# Fitting a helical minibinder to a sigma-70 surface

How does a small protein cover a greasy patch while satisfying the charged groups around it? This site, on an actinomycete RNA polymerase sigma-70 factor, mixes methionines and aromatic rings with arginines and aspartates. Burying the first kind is generally favorable, while burying the second without a partner is costly.

Every structure and binding effect here is computed, judged from a predicted model of the interface rather than measured.

The target: MLRDVLGFHATEVAGMLGTSVDSVKSALKRARAGLRQAAYEAPAAGSPEEDALVAKFVRAWESADVDGLVALLTDDVFVSMPPMPFEYRGRDVVARFCACLFQAGRRFDLVPARANGQPAFGAYLRDPSGVRHGTGLYVLTLTADRIAAMTRFDDSVLPAFGLPPSLPATSSSGP

The 63-residue starting binder: SEESERLIRFLIYFFRSNFLPRLFDRDDGLKDARKMFRQLAPDASEEELEEFMEQIEEIYDEQ

Co-folded model of the target and the binder:
Amino acid sequence: MLRDVLGFHATEVAGMLGTSVDSVKSALKRARAGLRQAAYEAPAAGSPEEDALVAKFVRAWESADVDGLVALLTDDVFVSMPPMPFEYRGRDVVARFCACLFQAGRRFDLVPARANGQPAFGAYLRDPSGVRHGTGLYVLTLTADRIAAMTRFDDSVLPAFGLPPSLPATSSSGP
Amino acid sequence: SEESERLIRFLIYFFRSNFLPRLFDRDDGLKDARKMFRQLAPDASEEELEEFMEQIEEIYDEQ
Repeated sequence: MLRDVLGFHATEVAGMLGTSVDSVKSALKRARAGLRQAAYEAPAAGSPEEDALVAKFVRAWESADVDGLVALLTDDVFVSMPPMPFEYRGRDVVARFCACLFQAGRRFDLVPARANGQPAFGAYLRDPSGVRHGTGLYVLTLTADRIAAMTRFDDSVLPAFGLPPSLPATSSSGP
Repeated sequence: SEESERLIRFLIYFFRSNFLPRLFDRDDGLKDARKMFRQLAPDASEEELEEFMEQIEEIYDEQ
């Protein structure tokens, strides 16, 4: 069976920049409510526990280390892309999602932000000239020392979080 | 069908927003789009894949 897709006009939701932060907050509240595990406290914002987990996530993501990413996930982790109605649940499905993003040598640089008190990142895809273009904002929902959800918003929300549409080309040889 | 149209619309959105196809080579982009479709919609029909691919080609043909 095909995965269900409900028609939703993303332009209407994404085009309301004055409410973009509120829409993000609402989506993130739904993501936490959707966790199947017992309620756990996320590490405190800016705590050593949060910083350690975030550092591992950023390192794995920027190097396209899918195994490293999977090691950070809860068993019942999911990825969602509001306002689209799809969720990809489970470590294996999330690994496939991430591998899809990194295919053909694609690499994303992450620029940190904060959304709804949660760790967030603008994800920037390198083009052939080396300029890095914003593709979206990823927000992590943490439980204890693991990642329980990744919520991805398209690039239209980046300005509301102080993130630029693109980054200048780098001259580094990379990791 | 209506389900097919919703699936294809979602996959086009996913491709455009995450892969930024107009910044890359057309032939590589088409290969990436087909691979993405198979990874994210493994149960979709060949007819749905080809309809998706037709719309992806339009991305590169736009003025």

Each variant is built on the working design, the best so far, and compared with it. Mutations are always in the binder, and the partners they touch belong to the target.

## L7K and L40Y

Leu7, in the binder's first helix, has no steady partner. Leu40, in the second, rests against the target's Tyr88 and Cys100. What happens to binding with L7K and L40Y?

Prediction: It gets much weaker. The variant cannot be placed reliably. Tyrosine may be too bulky at 40, though the lysine could also be responsible.

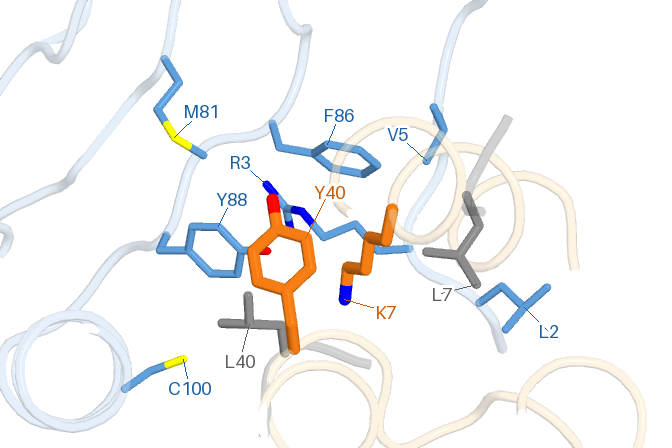
L40Y and L7K, overlaid on the earlier pose near target Phe86, Tyr88 and Cys100, with old side chains gray, new ones orange and target residues blue. In every panel, a dashed line is a polar contact in that particular model; only those that persist from model to model count as bonds in the text.

## L7Y, F14L and L40R

Alongside Leu7 and Leu40, this variant changes Phe14, whose first-helix ring meets the target's Met81, Phe97 and Leu101. Do L7Y, F14L and L40R improve recognition?

Prediction: No, recognition worsens sharply. No dependable pose emerges. Arginine at 40 would bring charge to a nonpolar contact, but the three mutations cannot be judged separately.

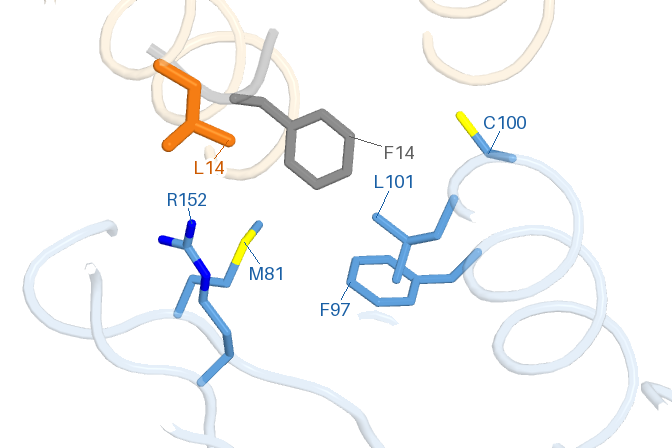
F14L, overlaid on the earlier pose, with target Met81, Phe97 and Leu101.

## Y13W and F19V

In the first helix, Tyr13 touches the target's Met84 and hydrogen-bonds to Arg152 and Asp154, while Phe19 lies against Cys100, Gln103 and Arg106. Is the Y13W, F19V variant a tighter or a looser binder?

Prediction: Far looser. Its placement is uncertain. Tryptophan lacks the hydroxyl and valine has less reach than phenylalanine, so either could matter.

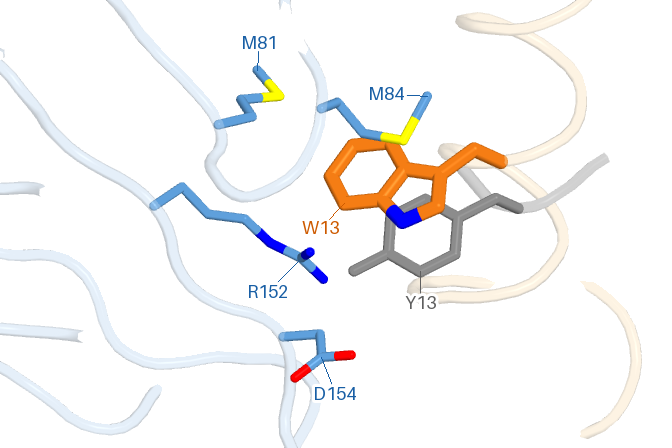
Y13W with target Met84, Arg152 and Asp154.

## L20F and E48Q

Leu20 ends the first helix against the target's Leu125, His133 and Thr135. Glu48, in the third helix, has no regular contact. How does binding respond to L20F and E48Q?

Prediction: It weakens. Phe20 lies against Arg106 instead, and Gln48 stays unengaged. The binder shifts, and its Tyr13 and Asn18 lose their hydrogen bonds to Arg152. The ring may fit poorly where leucine sat.

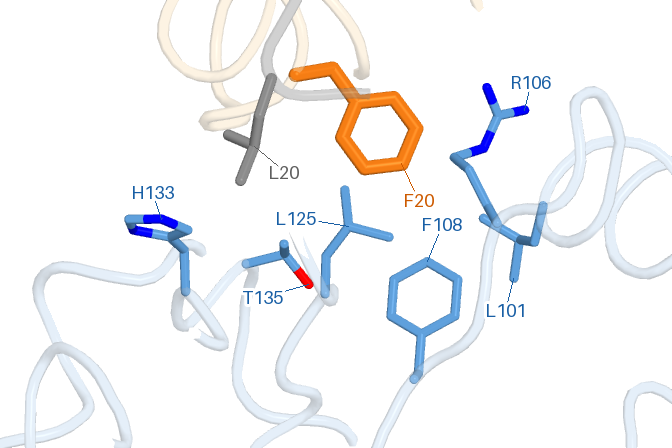
L20F with target Arg106, Leu125, His133 and Thr135.

## L20V and D32K

Leu20 changes again, now with second-helix Asp32, which hydrogen-bonds to the target's Gln103 and forms a salt bridge with Arg106. Do L20V and D32K improve recognition?

Prediction: No, it becomes much worse. The model finds no trustworthy arrangement. Lysine would face a like charge in Arg106, and valine may fall short of leucine's partners.

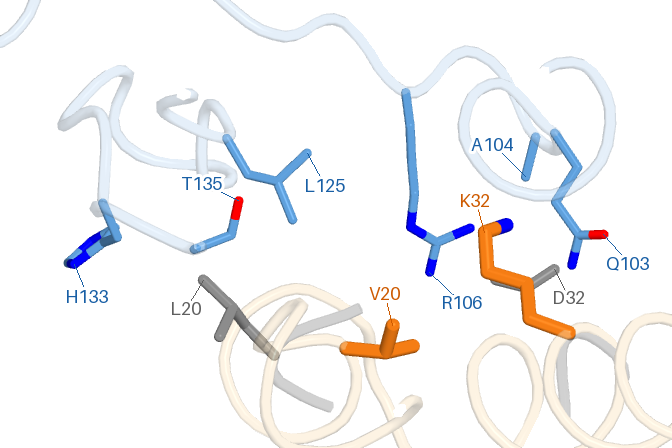
L20V and D32K, overlaid on the earlier pose, with target Gln103, Arg106, Leu125 and His133.

## S17P and Q39L

Ser17, in the first helix, hydrogen-bonds to the target's Arg152. Gln39, in the second, touches Cys100 and has a backbone hydrogen bond with Arg96. Do S17P and Q39L make a tighter or a looser binder?

Prediction: A much looser one. Its position is unresolved. Proline is the natural suspect, since it disrupts helices and removes the hydroxyl, but leucine is not tested alone.

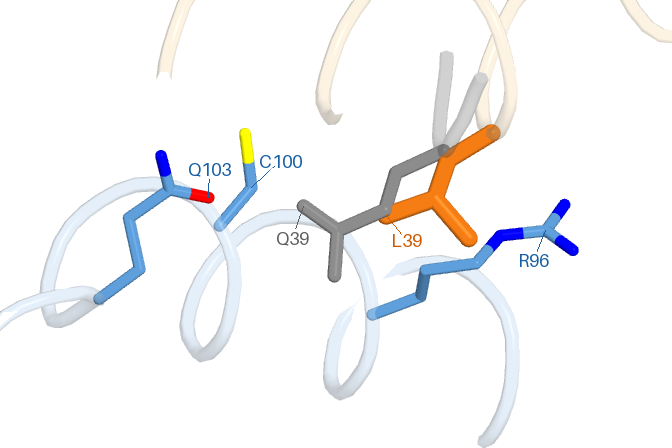
Q39L, overlaid on the earlier pose, with target Arg96, Cys100 and Gln103.

## F19E and E48F

The binder's Phe19 covers the target's Cys100, Gln103 and Arg106, while its Glu48 is uninvolved. What happens if they trade side chains, giving F19E and E48F?

Prediction: Binding gets weaker. The binder adopts a different pose in which neither new residue holds a contact. A carboxylate probably cannot replace the ring's broad nonpolar surface.

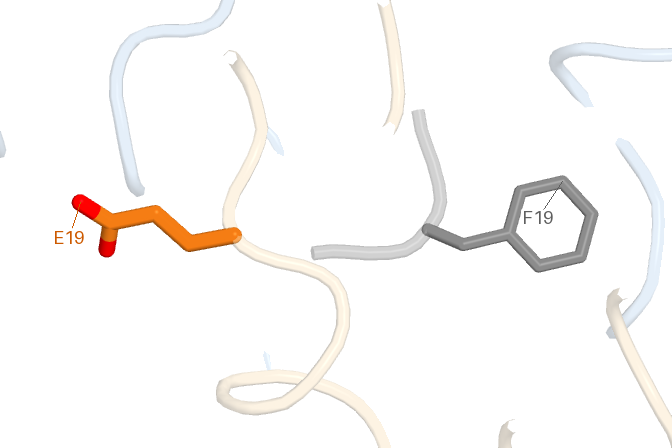
F19E, with the old binder overlaid on the new pose and no target residue near enough to draw.

## N18K and A44G

First-helix Asn18 touches the target's Leu101 and hydrogen-bonds to Arg152. Ala44 sits in a binder loop without a partner. Do N18K and A44G improve recognition?

Prediction: No, recognition worsens. Lys18 only grazes Asp155, and Gly44 makes no lasting contact. The binder slides, breaking its Tyr13 bond to Asp154. Repulsion between lysine and Arg152 is a plausible cause.

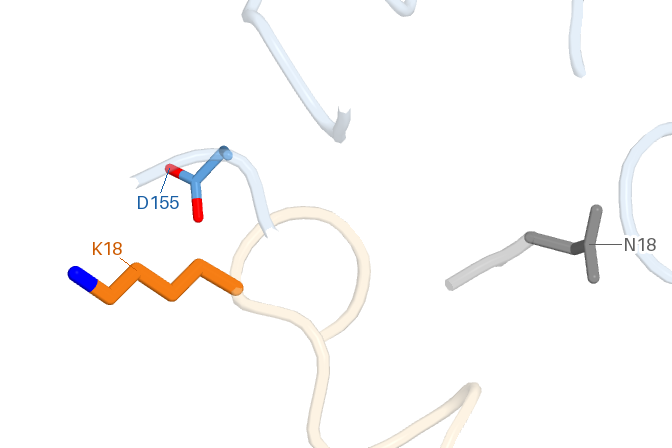
N18K near target Asp155, with the old binder overlaid on the new pose.

## R6L and Y13F

Arg6, early in the first helix, has no steady partner, whereas Tyr13 bonds to the target's Arg152 and Asp154. Is the R6L, Y13F variant tighter or looser?

Prediction: Far looser. No convincing complex forms. Both replacements tried at 13 remove the hydroxyl, suggesting that it matters, although each comes with another mutation.

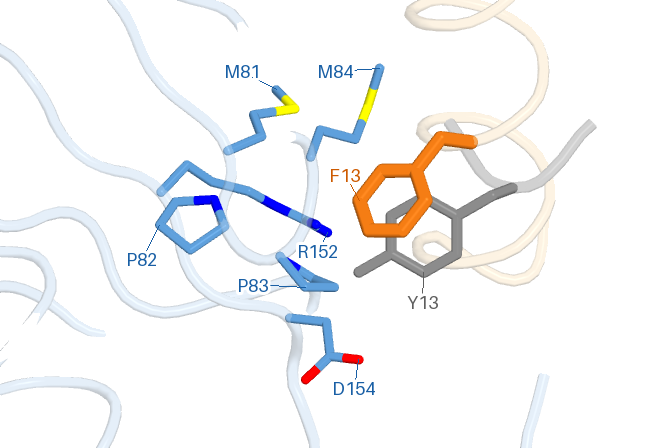
Y13F with target Met81, Met84, Arg152 and Asp154.

## R9A and Q39M

First-helix Arg9 makes no consistent contact, and Gln39 sits by the target's Arg96 and Cys100. What do R9A and Q39M do to binding?

Prediction: It improves. Met39 keeps the backbone bond with Arg96 and touches Ala99 as well as Cys100, while Ala9 has no partner. The binder's Asp32 loses its bonds to Gln103, and its Leu40 leaves Tyr88.

Flexible, nonpolar methionine may suit this face of the target helix, and alanine may steady the binder's own helix. Both mutations enter the working design.

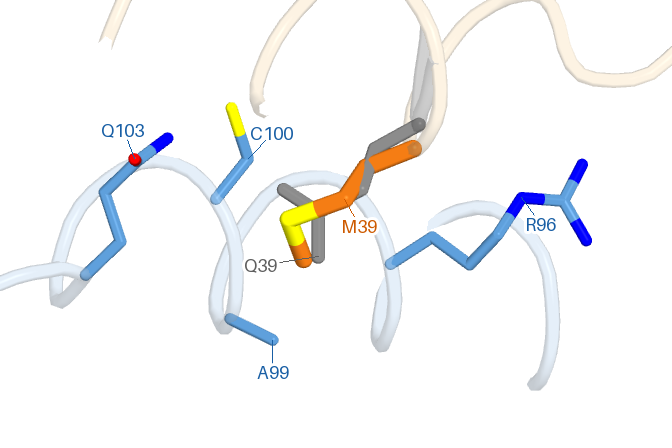
Q39M with target Arg96, Ala99 and Cys100.

## S17Q and D32E

The binder's Ser17 now has a backbone hydrogen bond with the target's Arg152, and its Asp32 pairs with Arg106. Does lengthening both, with S17Q and D32E, improve recognition?

Prediction: No, it worsens. Gln17 bonds to Arg152, but the binder's Asn18 loses its own bond there. Glu32 reaches Gln103 and Ala104 and gives up the salt bridge. The extra length seems to displace useful interactions.

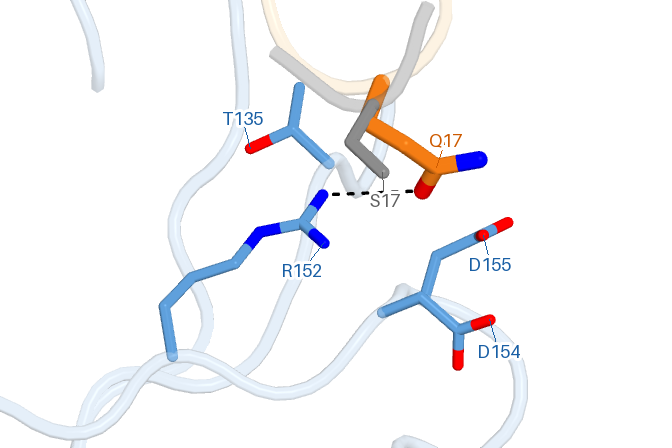
S17Q with target Thr135, Arg152 and Asp154.

## L23I, M39S and L40A

Leu23, in a binder loop, touches the target's Asp127 and His133. Met39 covers Ala99 and Cys100, and Leu40 also meets Cys100. Do L23I, M39S and L40A give a tighter or a looser binder?

Prediction: Much looser. Ile23 keeps its partners and adds Leu125, but Ser39 and Ala40 merely brush the target, and the pose moves. Lost nonpolar bulk over Cys100 is the likeliest explanation.

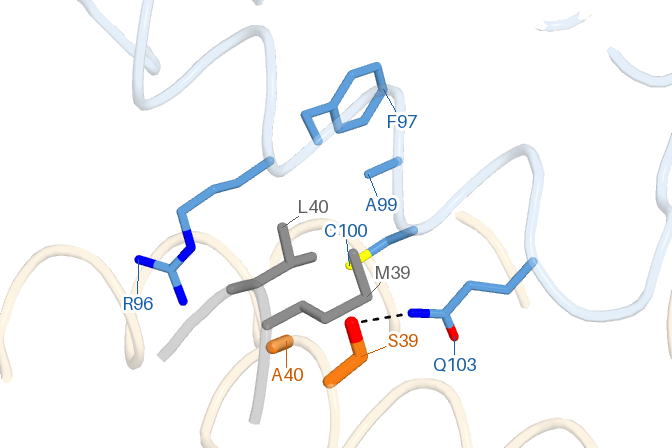
M39S and L40A with target Arg96, Ala99 and Cys100.

## F10L, M36F and E58I

First-helix Phe10 nestles among the target's Met81, Met84, Phe86 and Tyr88. Second-helix Met36 touches Cys100, and third-helix Glu58 is unengaged. What happens to binding with F10L, M36F and E58I?

Prediction: It weakens. Leu10 loses Met81 and picks up Glu87, Phe36 adds Leu101, and Ile58 finds no partner. The pose shifts, perhaps because leucine fills the aromatic patch less well or the new ring at 36 needs room.

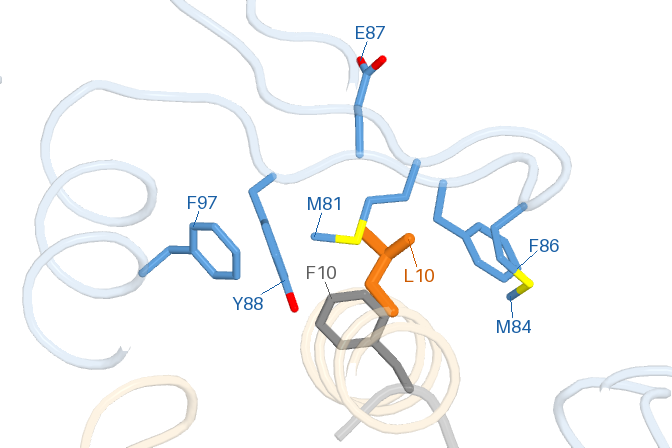
F10L with target Met81, Met84, Phe86 and Tyr88.

## L20G, D32E and Q55L

Leu20 lies against the target's Leu125, His133 and Thr135, Asp32 pairs with Arg106, and third-helix Gln55 has no partner. Do L20G, D32E and Q55L improve recognition?

Prediction: No, it falls sharply. Gly20 loses contact, and Glu32 only skims Gln103, Ala104 and Arg106. In the shifted pose, Leu55 meets the target's Leu2 and Leu6. That apparently cannot repay the lost packing and salt bridge.

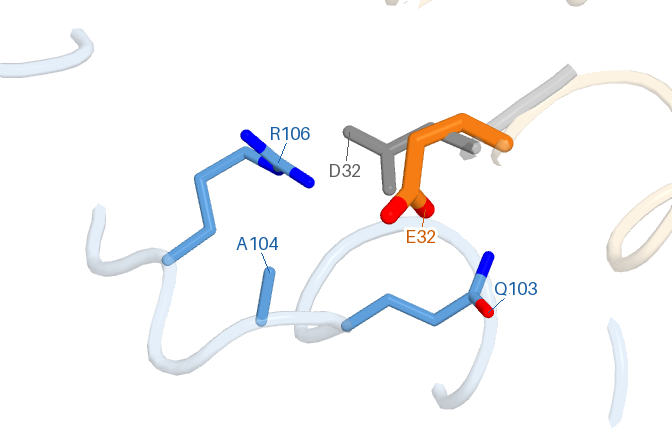
D32E with target Gln103, Ala104 and Arg106.

## R6Q and F24I

The binder's Arg6 now touches the target's Phe86, and its loop residue Phe24 spans Leu125, Asp127 and Pro128. Is the R6Q, F24I variant tighter or looser?

Prediction: Looser. Gln6 retains Phe86, but Ile24 leaves its partners and scarcely reaches Arg106. The binder shifts, pulling its Leu20 off Leu125. In this pose, the ring probably helps hold the loop down.

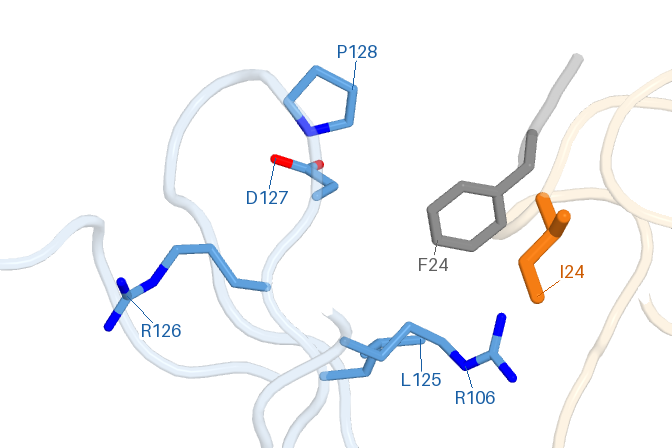
F24I with target Arg106, Leu125, Asp127 and Pro128.

## R22Q and D28K

Neither Arg22, in the binder's loop, nor Asp28, in its second helix, has a steady partner. How does binding respond to R22Q and D28K?

Prediction: It improves. Gln22 remains free, while Lys28 hydrogen-bonds to the backbone of the target's Ala104, despite lying near positive Arg106. The pose adjusts, and the binder's Asn18 trades Arg152 for Tyr138.

The new backbone bond may help, but the contacts do not fully explain the gain. Both mutations join the working design.

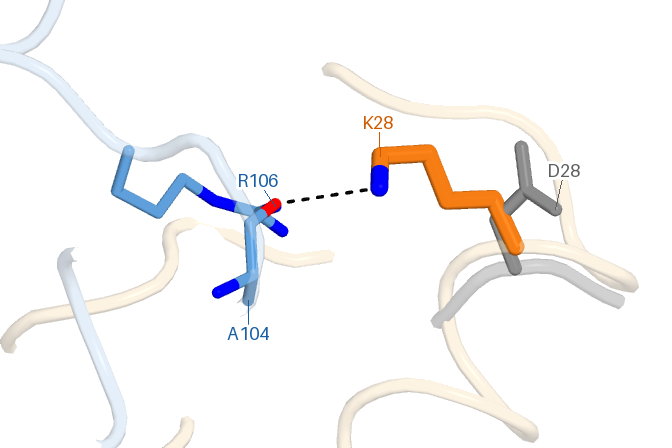
D28K with target Ala104 and Arg106.

## S17Q and N18E

Ser17 now sits at the fringe of the target's Thr135 and Arg152. Asn18 touches Leu101 and bonds to Tyr138. Do S17Q and N18E improve recognition?

Prediction: No, recognition worsens. Gln17 rests against Arg152, while Glu18 keeps Tyr138 and forms a salt bridge with Arg152. These favorable-looking contacts do not explain the loss. Both variants carrying Gln17 fare worse, so it may crowd this spot.

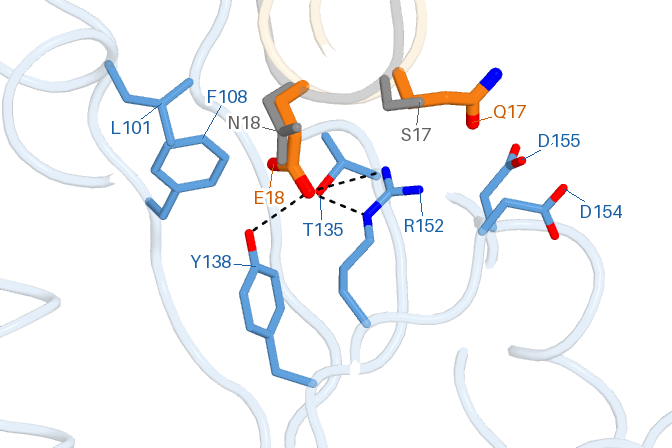
N18E and S17Q with target Leu101, Tyr138 and Arg152.

## L7Q, F14L and N18E

Leu7 has no regular partner, Phe14 meets the target's Phe97, Cys100 and Leu101, and Asn18 contacts Leu101 and Tyr138. Do L7Q, F14L and N18E make a tighter or a looser binder?

Prediction: Tighter. The binder resettles. Gln7 touches Phe86 and hydrogen-bonds to Tyr88, and Leu14 fits against Met81, Phe97 and Arg152. Glu18 forms salt bridges with Arg106 and Arg152 and bonds to Thr135.

The smaller residue at 14 may let the helix seat its glutamate between the arginines. F14L and N18E each appeared in a losing variant, so context seems to matter, and neither earns sole credit. All three mutations are carried forward.

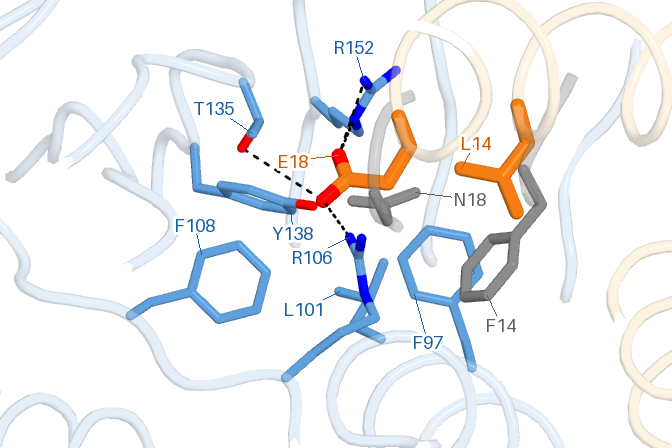
N18E and F14L with target Phe97, Arg106, Thr135 and Arg152.

## F10Q and E18F

Phe10 now contacts the target's Ser80, Met81, Phe86, Tyr88 and Phe97, and Glu18 links Arg106 and Arg152. What happens to binding with F10Q and E18F?

Prediction: It gets weaker. Gln10 bonds to Tyr88 but loses Ser80, Met81 and Phe97. Phe18 finds Met81, Phe97, Tyr138 and Arg152 but cannot form salt bridges. As the pose shifts, the binder's Glu3 and Arg6 leave Phe86. Each position probably suited its previous chemistry better.

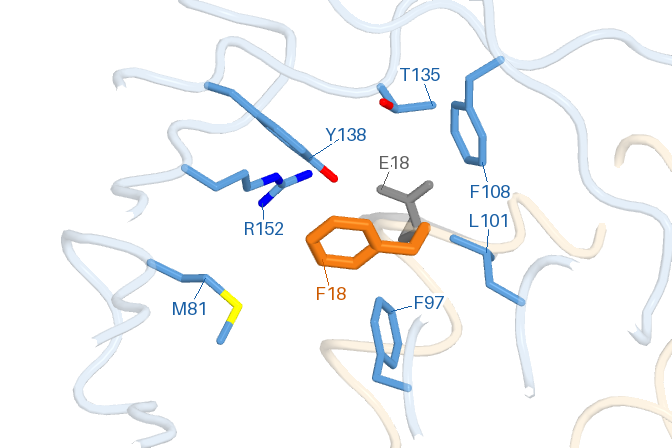
E18F with target Met81, Phe97, Tyr138 and Arg152.

## What does this target want?

The best design carries L7Q, R9A, F14L, N18E, R22Q, D28K and Q39M. It is predicted to bind far better than the start, with a confidently modelled interface.

Its sequence: SEESERQIAFLIYLFRSEFLPQLFDRDKGLKDARKMFRMLAPDASEEELEEFMEQIEEIYDEQ

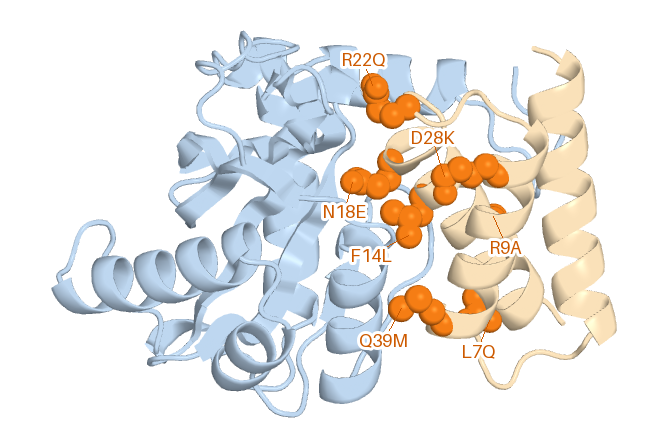
The final complex, with the target pale blue, the binder pale orange and side chains that differ from the start as orange spheres.

Mutations always come in groups here, so advice on single positions is an inference. Along the binder's first helix, the predictions favor phenylalanine at 10 and a nonpolar residue at 14 over the target's Met81 and Phe97, with another ring at 19 against Cys100 and Arg106. Around these they favor matched polar groups: Gln7 for the target's Tyr88, Tyr13 for Asp154, a small Ser17 beside Arg152, and Glu18 between Arg106 and Arg152.

On the second helix, they favor substantial nonpolar side chains, Met36, Met39 and Leu40, over the target's Cys100. The binder's Leu20 and Phe24 are best left alone on this evidence, although in the final pose it is Gln22 that meets the target's Leu125 and His133.

The predictions disfavor removing the hydroxyl at binder position 13, placing proline or glutamine at 17, putting lysine at 18 or 32, shrinking the rings at 10 and 19, and trimming 39 and 40 together.